Student: What is the target, and where does the binder sit?

Tutor: It is eL31, a protein of the large ribosomal subunit, from Nitrososphaerota. The site spans helices and a neighbouring loop, mixing hydrophobic side chains with many charged ones. Every structure and binding effect here is computed by a prediction model, not measured.

Student: The target sequence is: MSQLRKEVTLNLREAYEAPKLRRAKRALNIIREKAARIAKTERVKISEELARFIFSRSIERPPRKVTVVVEKDEEGEAIVSLGGEVAAEQGADQ

The starting minibinder, our first template, is: GEEERHRRDLAELRRQLPIMKVLRDGLIAEAPKFGKSKAFREDLARLIRLVALLEQYIREEDVKRAKRALSEITQTILRLFDYMDAAEAAQ

Here is the predicted structure of the unmutated complex.
Amino acid sequence: MSQLRKEVTLNLREAYEAPKLRRAKRALNIIREKAARIAKTERVKISEELARFIFSRSIERPPRKVTVVVEKDEEGEAIVSLGGEVAAEQGADQ
Amino acid sequence: GEEERHRRDLAELRRQLPIMKVLRDGLIAEAPKFGKSKAFREDLARLIRLVALLEQYIREEDVKRAKRALSEITQTILRLFDYMDAAEAAQ
């Protein structure tokens, strides 16, 4: 069971400083870095749903912000997943 | 119902396929920079194969296998990104 659960909105605008393909990778790295600070661990997994959300509009245009849930499992690994209706409304409403 | 979920899942899979093809092509373009890594080359070959399988399963309307292929594609892309980051950090 998770001992940490925190919902936070992350600014991803810095990803746009990177070349087109690198923008999605940069966005995921920003998420990992910020989640690592929140969970105080360098072992961070991105959920598949969150990853595909970052890819979802275009690899060149990741969302400029995303609301995520950061959880820590029994082994101390952080898991970052898509949270909040605010983040979902930026992509597609389905 | 179950038929509506199947149709919705299939529509989402069809939307995801071109996105995965663009990601595949972008990672192929990175291969000269990272191709010395055996792990990178093997996962890139896996990605290429998985995208072909995803397309085939979507044509067959095999939602179960298509969802599994999409999951494997997503994880393979994330590993490829990790390899790229590790290689750049070692410079």

Binder Glu30, in helix 1, forms a salt bridge with target Arg22. How would Glu30Thr change the interaction?

Tutor: It is predicted to weaken it, so the template stays. Thr30 finds no lasting contact, probably because it is too short and lacks the charge to pair with arginine.

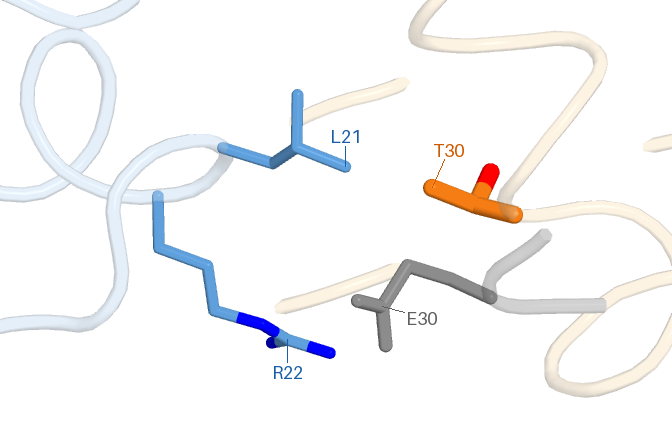
Glu30Thr near target Leu21 and Arg22, with the old side chain gray, the new one orange and target residues blue. Throughout, dashed lines are the polar contacts of just the one model drawn; only those that persist from model to model count as bonds in the text.

Student: Binder Gly26 only grazes target Leu21. Is the Gly26Ser variant a better binder than the template?

Tutor: No, they are predicted to be on par, and glycine stays. Serine brushes target Leu21 and Ile59, apparently too lightly to matter.

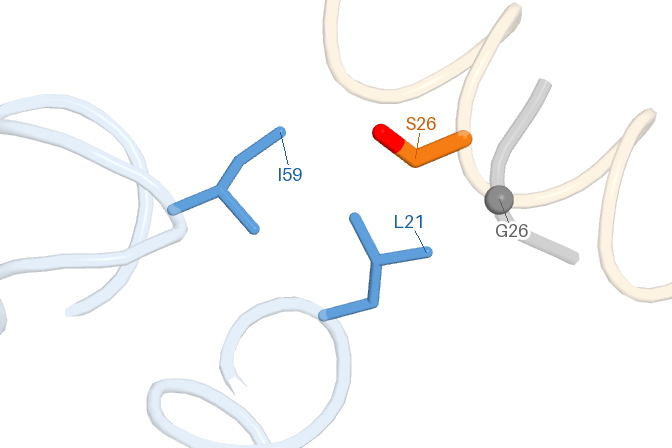
Gly26Ser with target Leu21 and Ile59.

Student: Binder Val22 rests against Ile59 in the target's loop. Tighter or looser binding after Val22Thr?

Tutor: Neither, really, in the prediction, so the template is unchanged. The similarly sized but more polar threonine has no steady partner. Contacts elsewhere are both gained and lost, perhaps cancelling out.

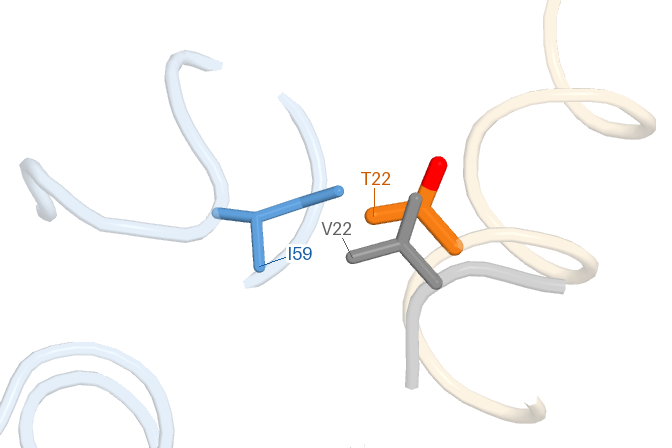
Val22Thr beside target Ile59.

Student: In helix 3, binder Thr74 lies against target Glu48 and Arg52, hydrogen bonding to the latter. With Thr74Arg, would the complex be more or less stable?

Tutor: Much less stable, by the prediction, so threonine stays. Arg74 touches target Arg52 and Phe55, but puts a positive charge beside that arginine. Repulsion and added bulk probably both hurt.

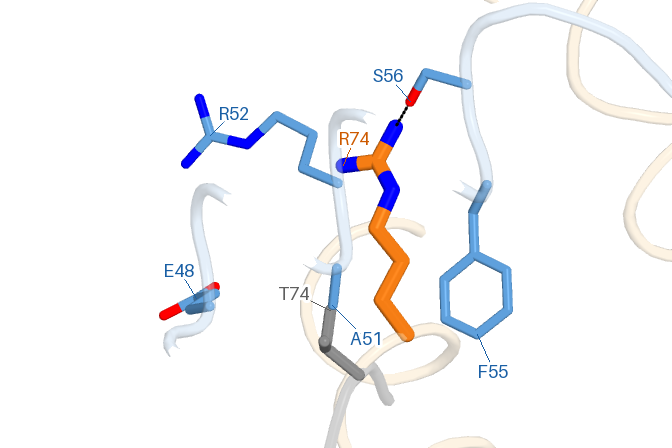
Thr74Arg among target Glu48, Ala51, Arg52, Phe55 and Ser56.

Student: Back to binder Val22, against target Ile59. What's the likely effect of Val22Gln?

Tutor: No real change in predicted binding, and it is not kept. Glutamine merely skims target Ser58, suggesting that valine's contact contributes little.

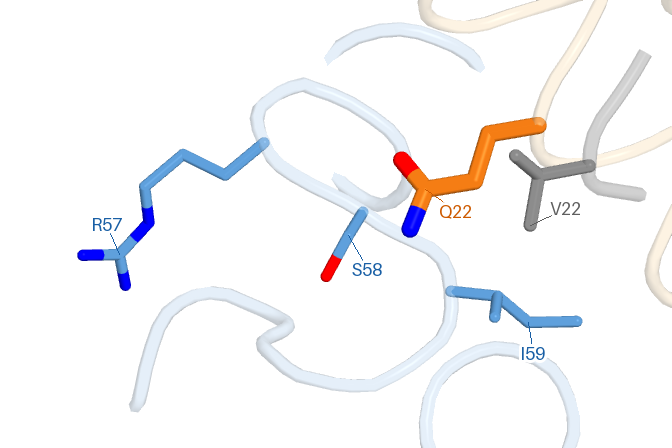
Val22Gln with target Arg57, Ser58 and Ile59.

Student: Binder Leu23, in helix 1, sits against target Phe55 and Ile59. How would Leu23Phe change the interaction?

Tutor: It is predicted to strengthen it, and this variant becomes the template. Phe23 keeps those partners and reaches target Ala24, so the larger ring probably fills this hydrophobic patch better. Nearby, binder Gln16 gains a hydrogen bond to the backbone of target Ser56, while binder Ile19 loses its packing.

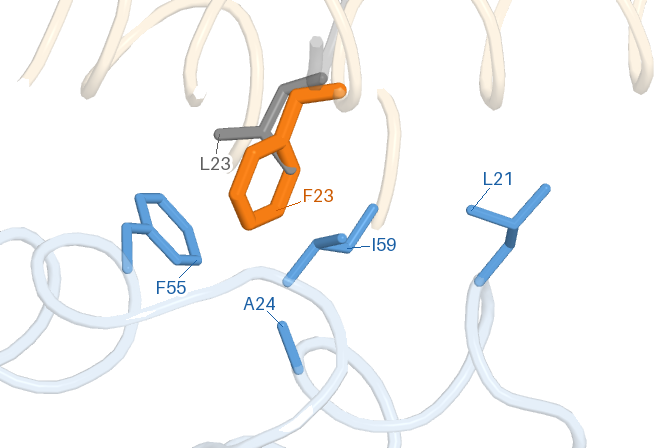
Leu23Phe among target Leu21, Ala24, Phe55 and Ile59.

Student: Binder Phe81, in helix 3, nestles against target Lys25, Leu28 and Phe55. Does Phe81Ala make a better binder?

Tutor: No, a far poorer one is predicted, so Phe81 stays. The variant cannot be reliably placed on the target. Presumably a methyl group leaves much of the ring's space empty.

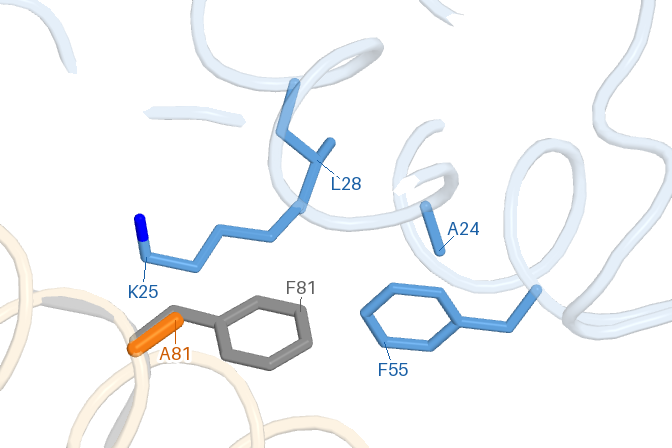
Phe81Ala, overlaid on the earlier design's pose, with target Ala24, Lys25, Leu28 and Phe55.

Student: Binder Asp85 makes a salt bridge with target Lys25 and a hydrogen bond to target Asn29. Tighter or looser after Asp85Asn?

Tutor: Neither, as modelled, and aspartate stays. Asparagine hydrogen bonds to both partners and leans on the lysine, which may make up for the missing charge.

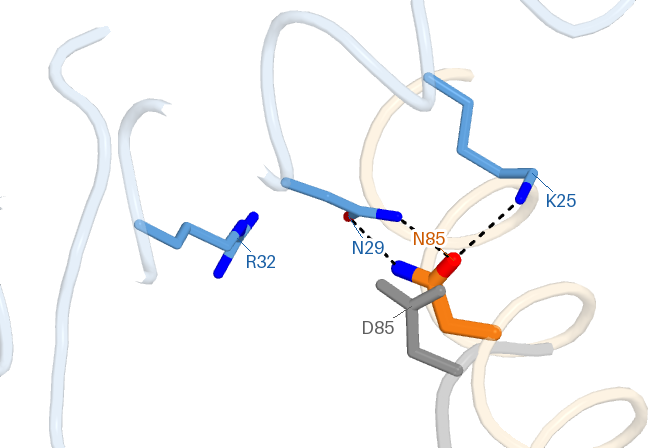
Asp85Asn with target Lys25, Asn29 and Arg32.

Student: Binder Glu30 still pairs with target Arg22. Would Glu30Arg make the complex more or less stable?

Tutor: Far less stable in the prediction, so it is dropped. Positive now faces positive. Taken with the threonine variant, this suggests that removing the attraction is costly and reversing it costlier.

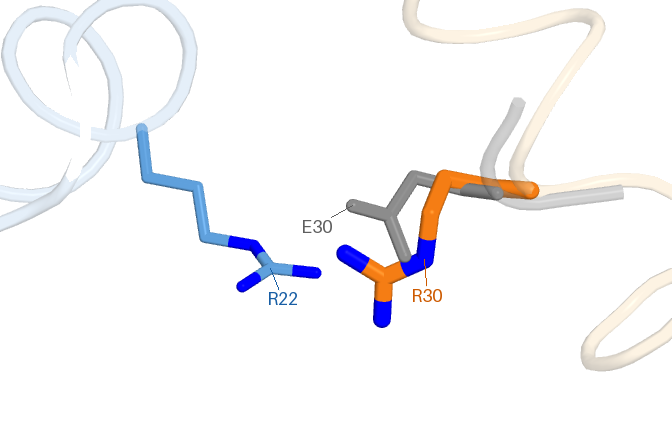
Glu30Arg beside target Arg22.

Student: Binder Phe23 contacts target Ala24, Phe55 and Ile59. What's the likely effect of Phe23Ala?

Tutor: A large loss in predicted binding, so Phe23 stays. Alanine scarcely reaches target Ile59. Alanine, leucine and phenylalanine together suggest that this patch rewards fuller hydrophobic coverage.

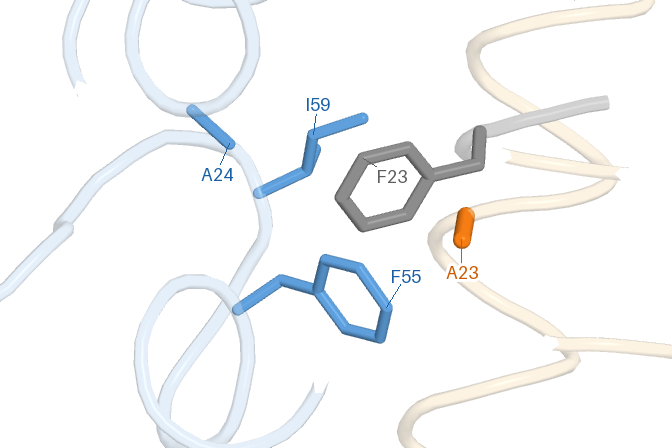
Phe23Ala with target Ala24, Phe55 and Ile59.

Student: Binder Met84, in helix 3, lies along target Lys25. How would Met84Asp change the interaction?

Tutor: It is predicted to weaken it greatly, and methionine stays. Asp84 still touches that lysine and forms salt bridges with it and target Arg22, so the contacts don't explain the loss. Possibly, stripping water from the carboxylate costs more than the bridges repay.

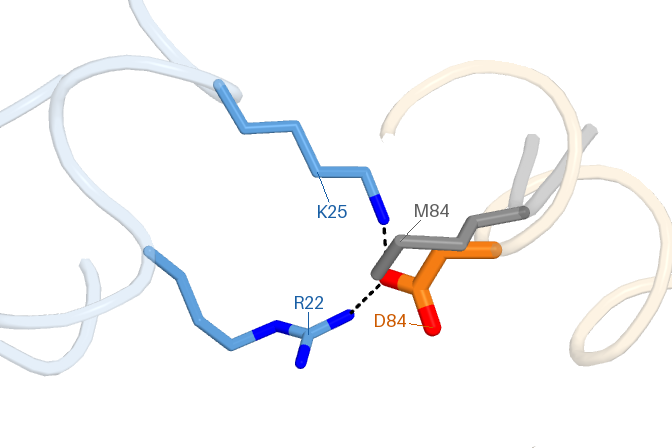
Met84Asp with target Arg22 and Lys25.

Student: Binder Ile77, also in helix 3, presses on target Phe55. Is the Ile77Trp variant a better binder than the template?

Tutor: No, it is predicted to be much poorer, and isoleucine stays. No trustworthy bound arrangement emerges. Tryptophan may simply be too bulky here.

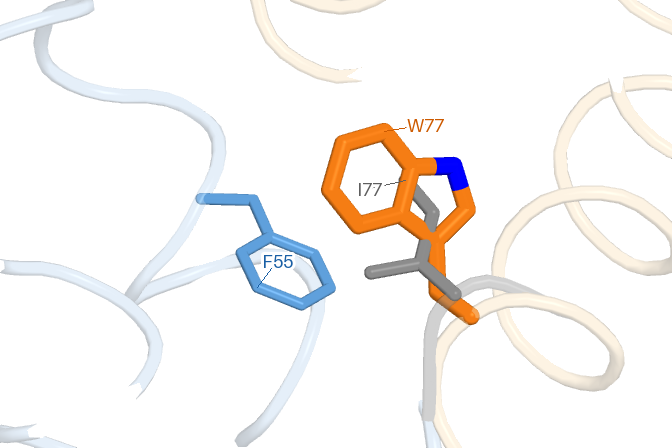
Ile77Trp beside target Phe55.

Student: Binder Phe81 again, against target Lys25, Leu28 and Phe55. Tighter or looser after Phe81Leu?

Tutor: Much looser, the prediction says, so the template holds. As with alanine, the binder's placement is uncertain. Being hydrophobic seems insufficient without the ring's size and flat shape.

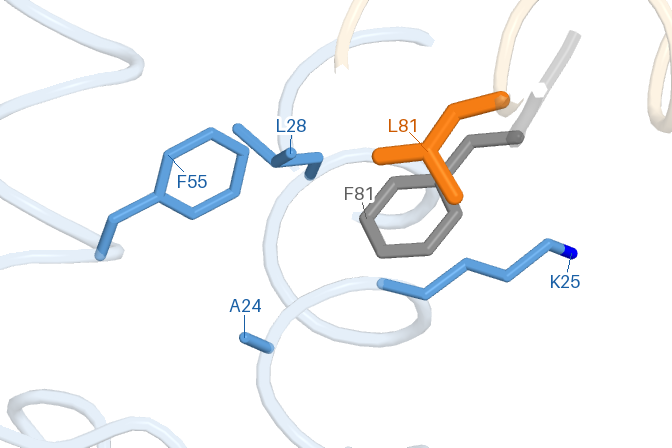
Phe81Leu, overlaid on the earlier design's pose, with target Ala24, Lys25, Leu28 and Phe55.

Student: Binder Glu88, late in helix 3, forms a salt bridge with target Arg22. Would the complex be more or less stable with Glu88Phe?

Tutor: Less stable, as computed, so glutamate stays. The ring only brushes target Arg22 and Lys25, probably a poor exchange for a charge pair.

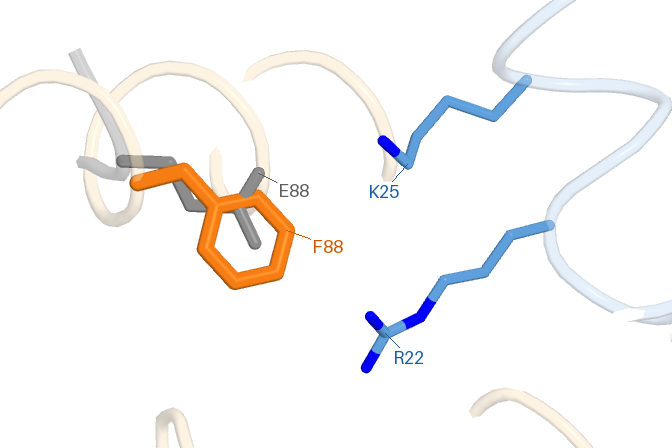
Glu88Phe with target Arg22 and Lys25.

Student: Binder Val22 rests on target Ile59 in the current template too. What's the likely effect of Val22Thr here?

Tutor: A predicted gain in binding, and this variant becomes the template. Thr22 only grazes target Ser58 and Ile59, which hardly explains it. Elsewhere, binder Ile19, Phe81 and Asp85 gain packing against target Ser56, Ala24 and Lys25 respectively, while binder Arg15 and Gln16 lose their hydrogen bonds to the target loop. The same substitution was neutral beside Leu23, so it may help the binder settle differently when Phe23 is present.

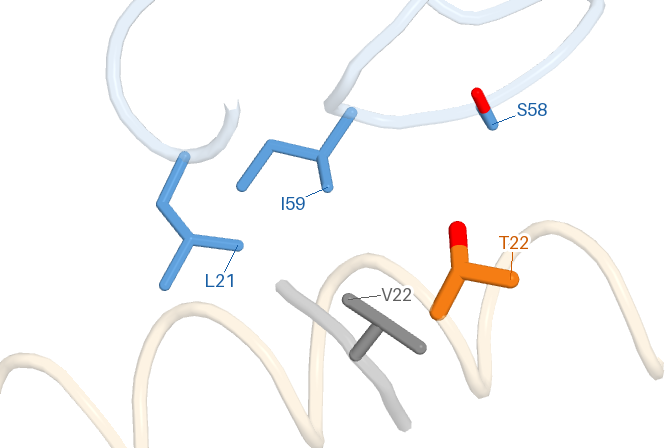
Val22Thr with target Leu21, Ser58 and Ile59.

Student: Binder Gln16 now makes only glancing contact with target Ser56. How would Gln16Asn change the interaction?

Tutor: It isn't expected to change it, and glutamine stays. The shorter asparagine has no lasting contact, but there was probably little to lose.

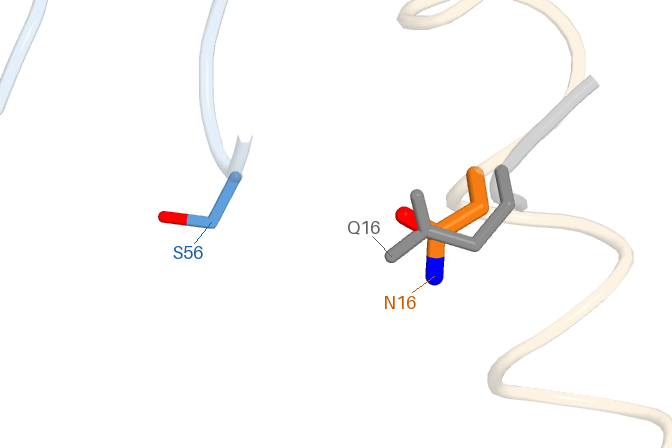
Gln16Asn near target Ser56.

Student: Which design comes out best overall?

Tutor: The one carrying Val22Thr + Leu23Phe. It is predicted to bind far better than the start, with a confidently modelled interface. Its sequence is: GEEERHRRDLAELRRQLPIMKTFRDGLIAEAPKFGKSKAFREDLARLIRLVALLEQYIREEDVKRAKRALSEITQTILRLFDYMDAAEAAQ

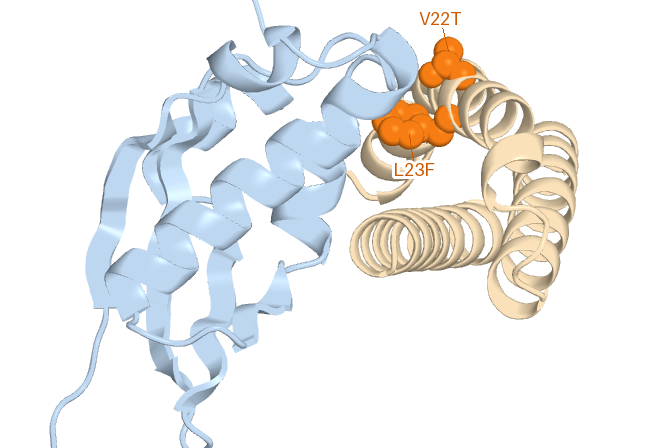
The final complex, with the target pale blue, the binder pale orange and the side chains of Val22Thr + Leu23Phe as orange spheres.

Student: So what does this target want from a binder?

Tutor: The predictions favor a hydrophobic core around target Phe55, with phenylalanine at binder positions 23 and 81 and aliphatic Ile77 and Leu78 alongside, though Leu78 is untested. Binder Thr74 and Met84 are favored over the charged replacements tried, and threonine at position 22 helps once Phe23 is present.

Around that core, they favor glutamate at binder positions 30 and 88, facing target Arg22, and a hydrogen-bonding side chain at 85, charged or neutral. They disfavor shrinking either phenylalanine, putting tryptophan at 77, and setting arginine against target Arg22 or Arg52. And as Met84Asp shows, new salt bridges alone do not guarantee better predicted binding.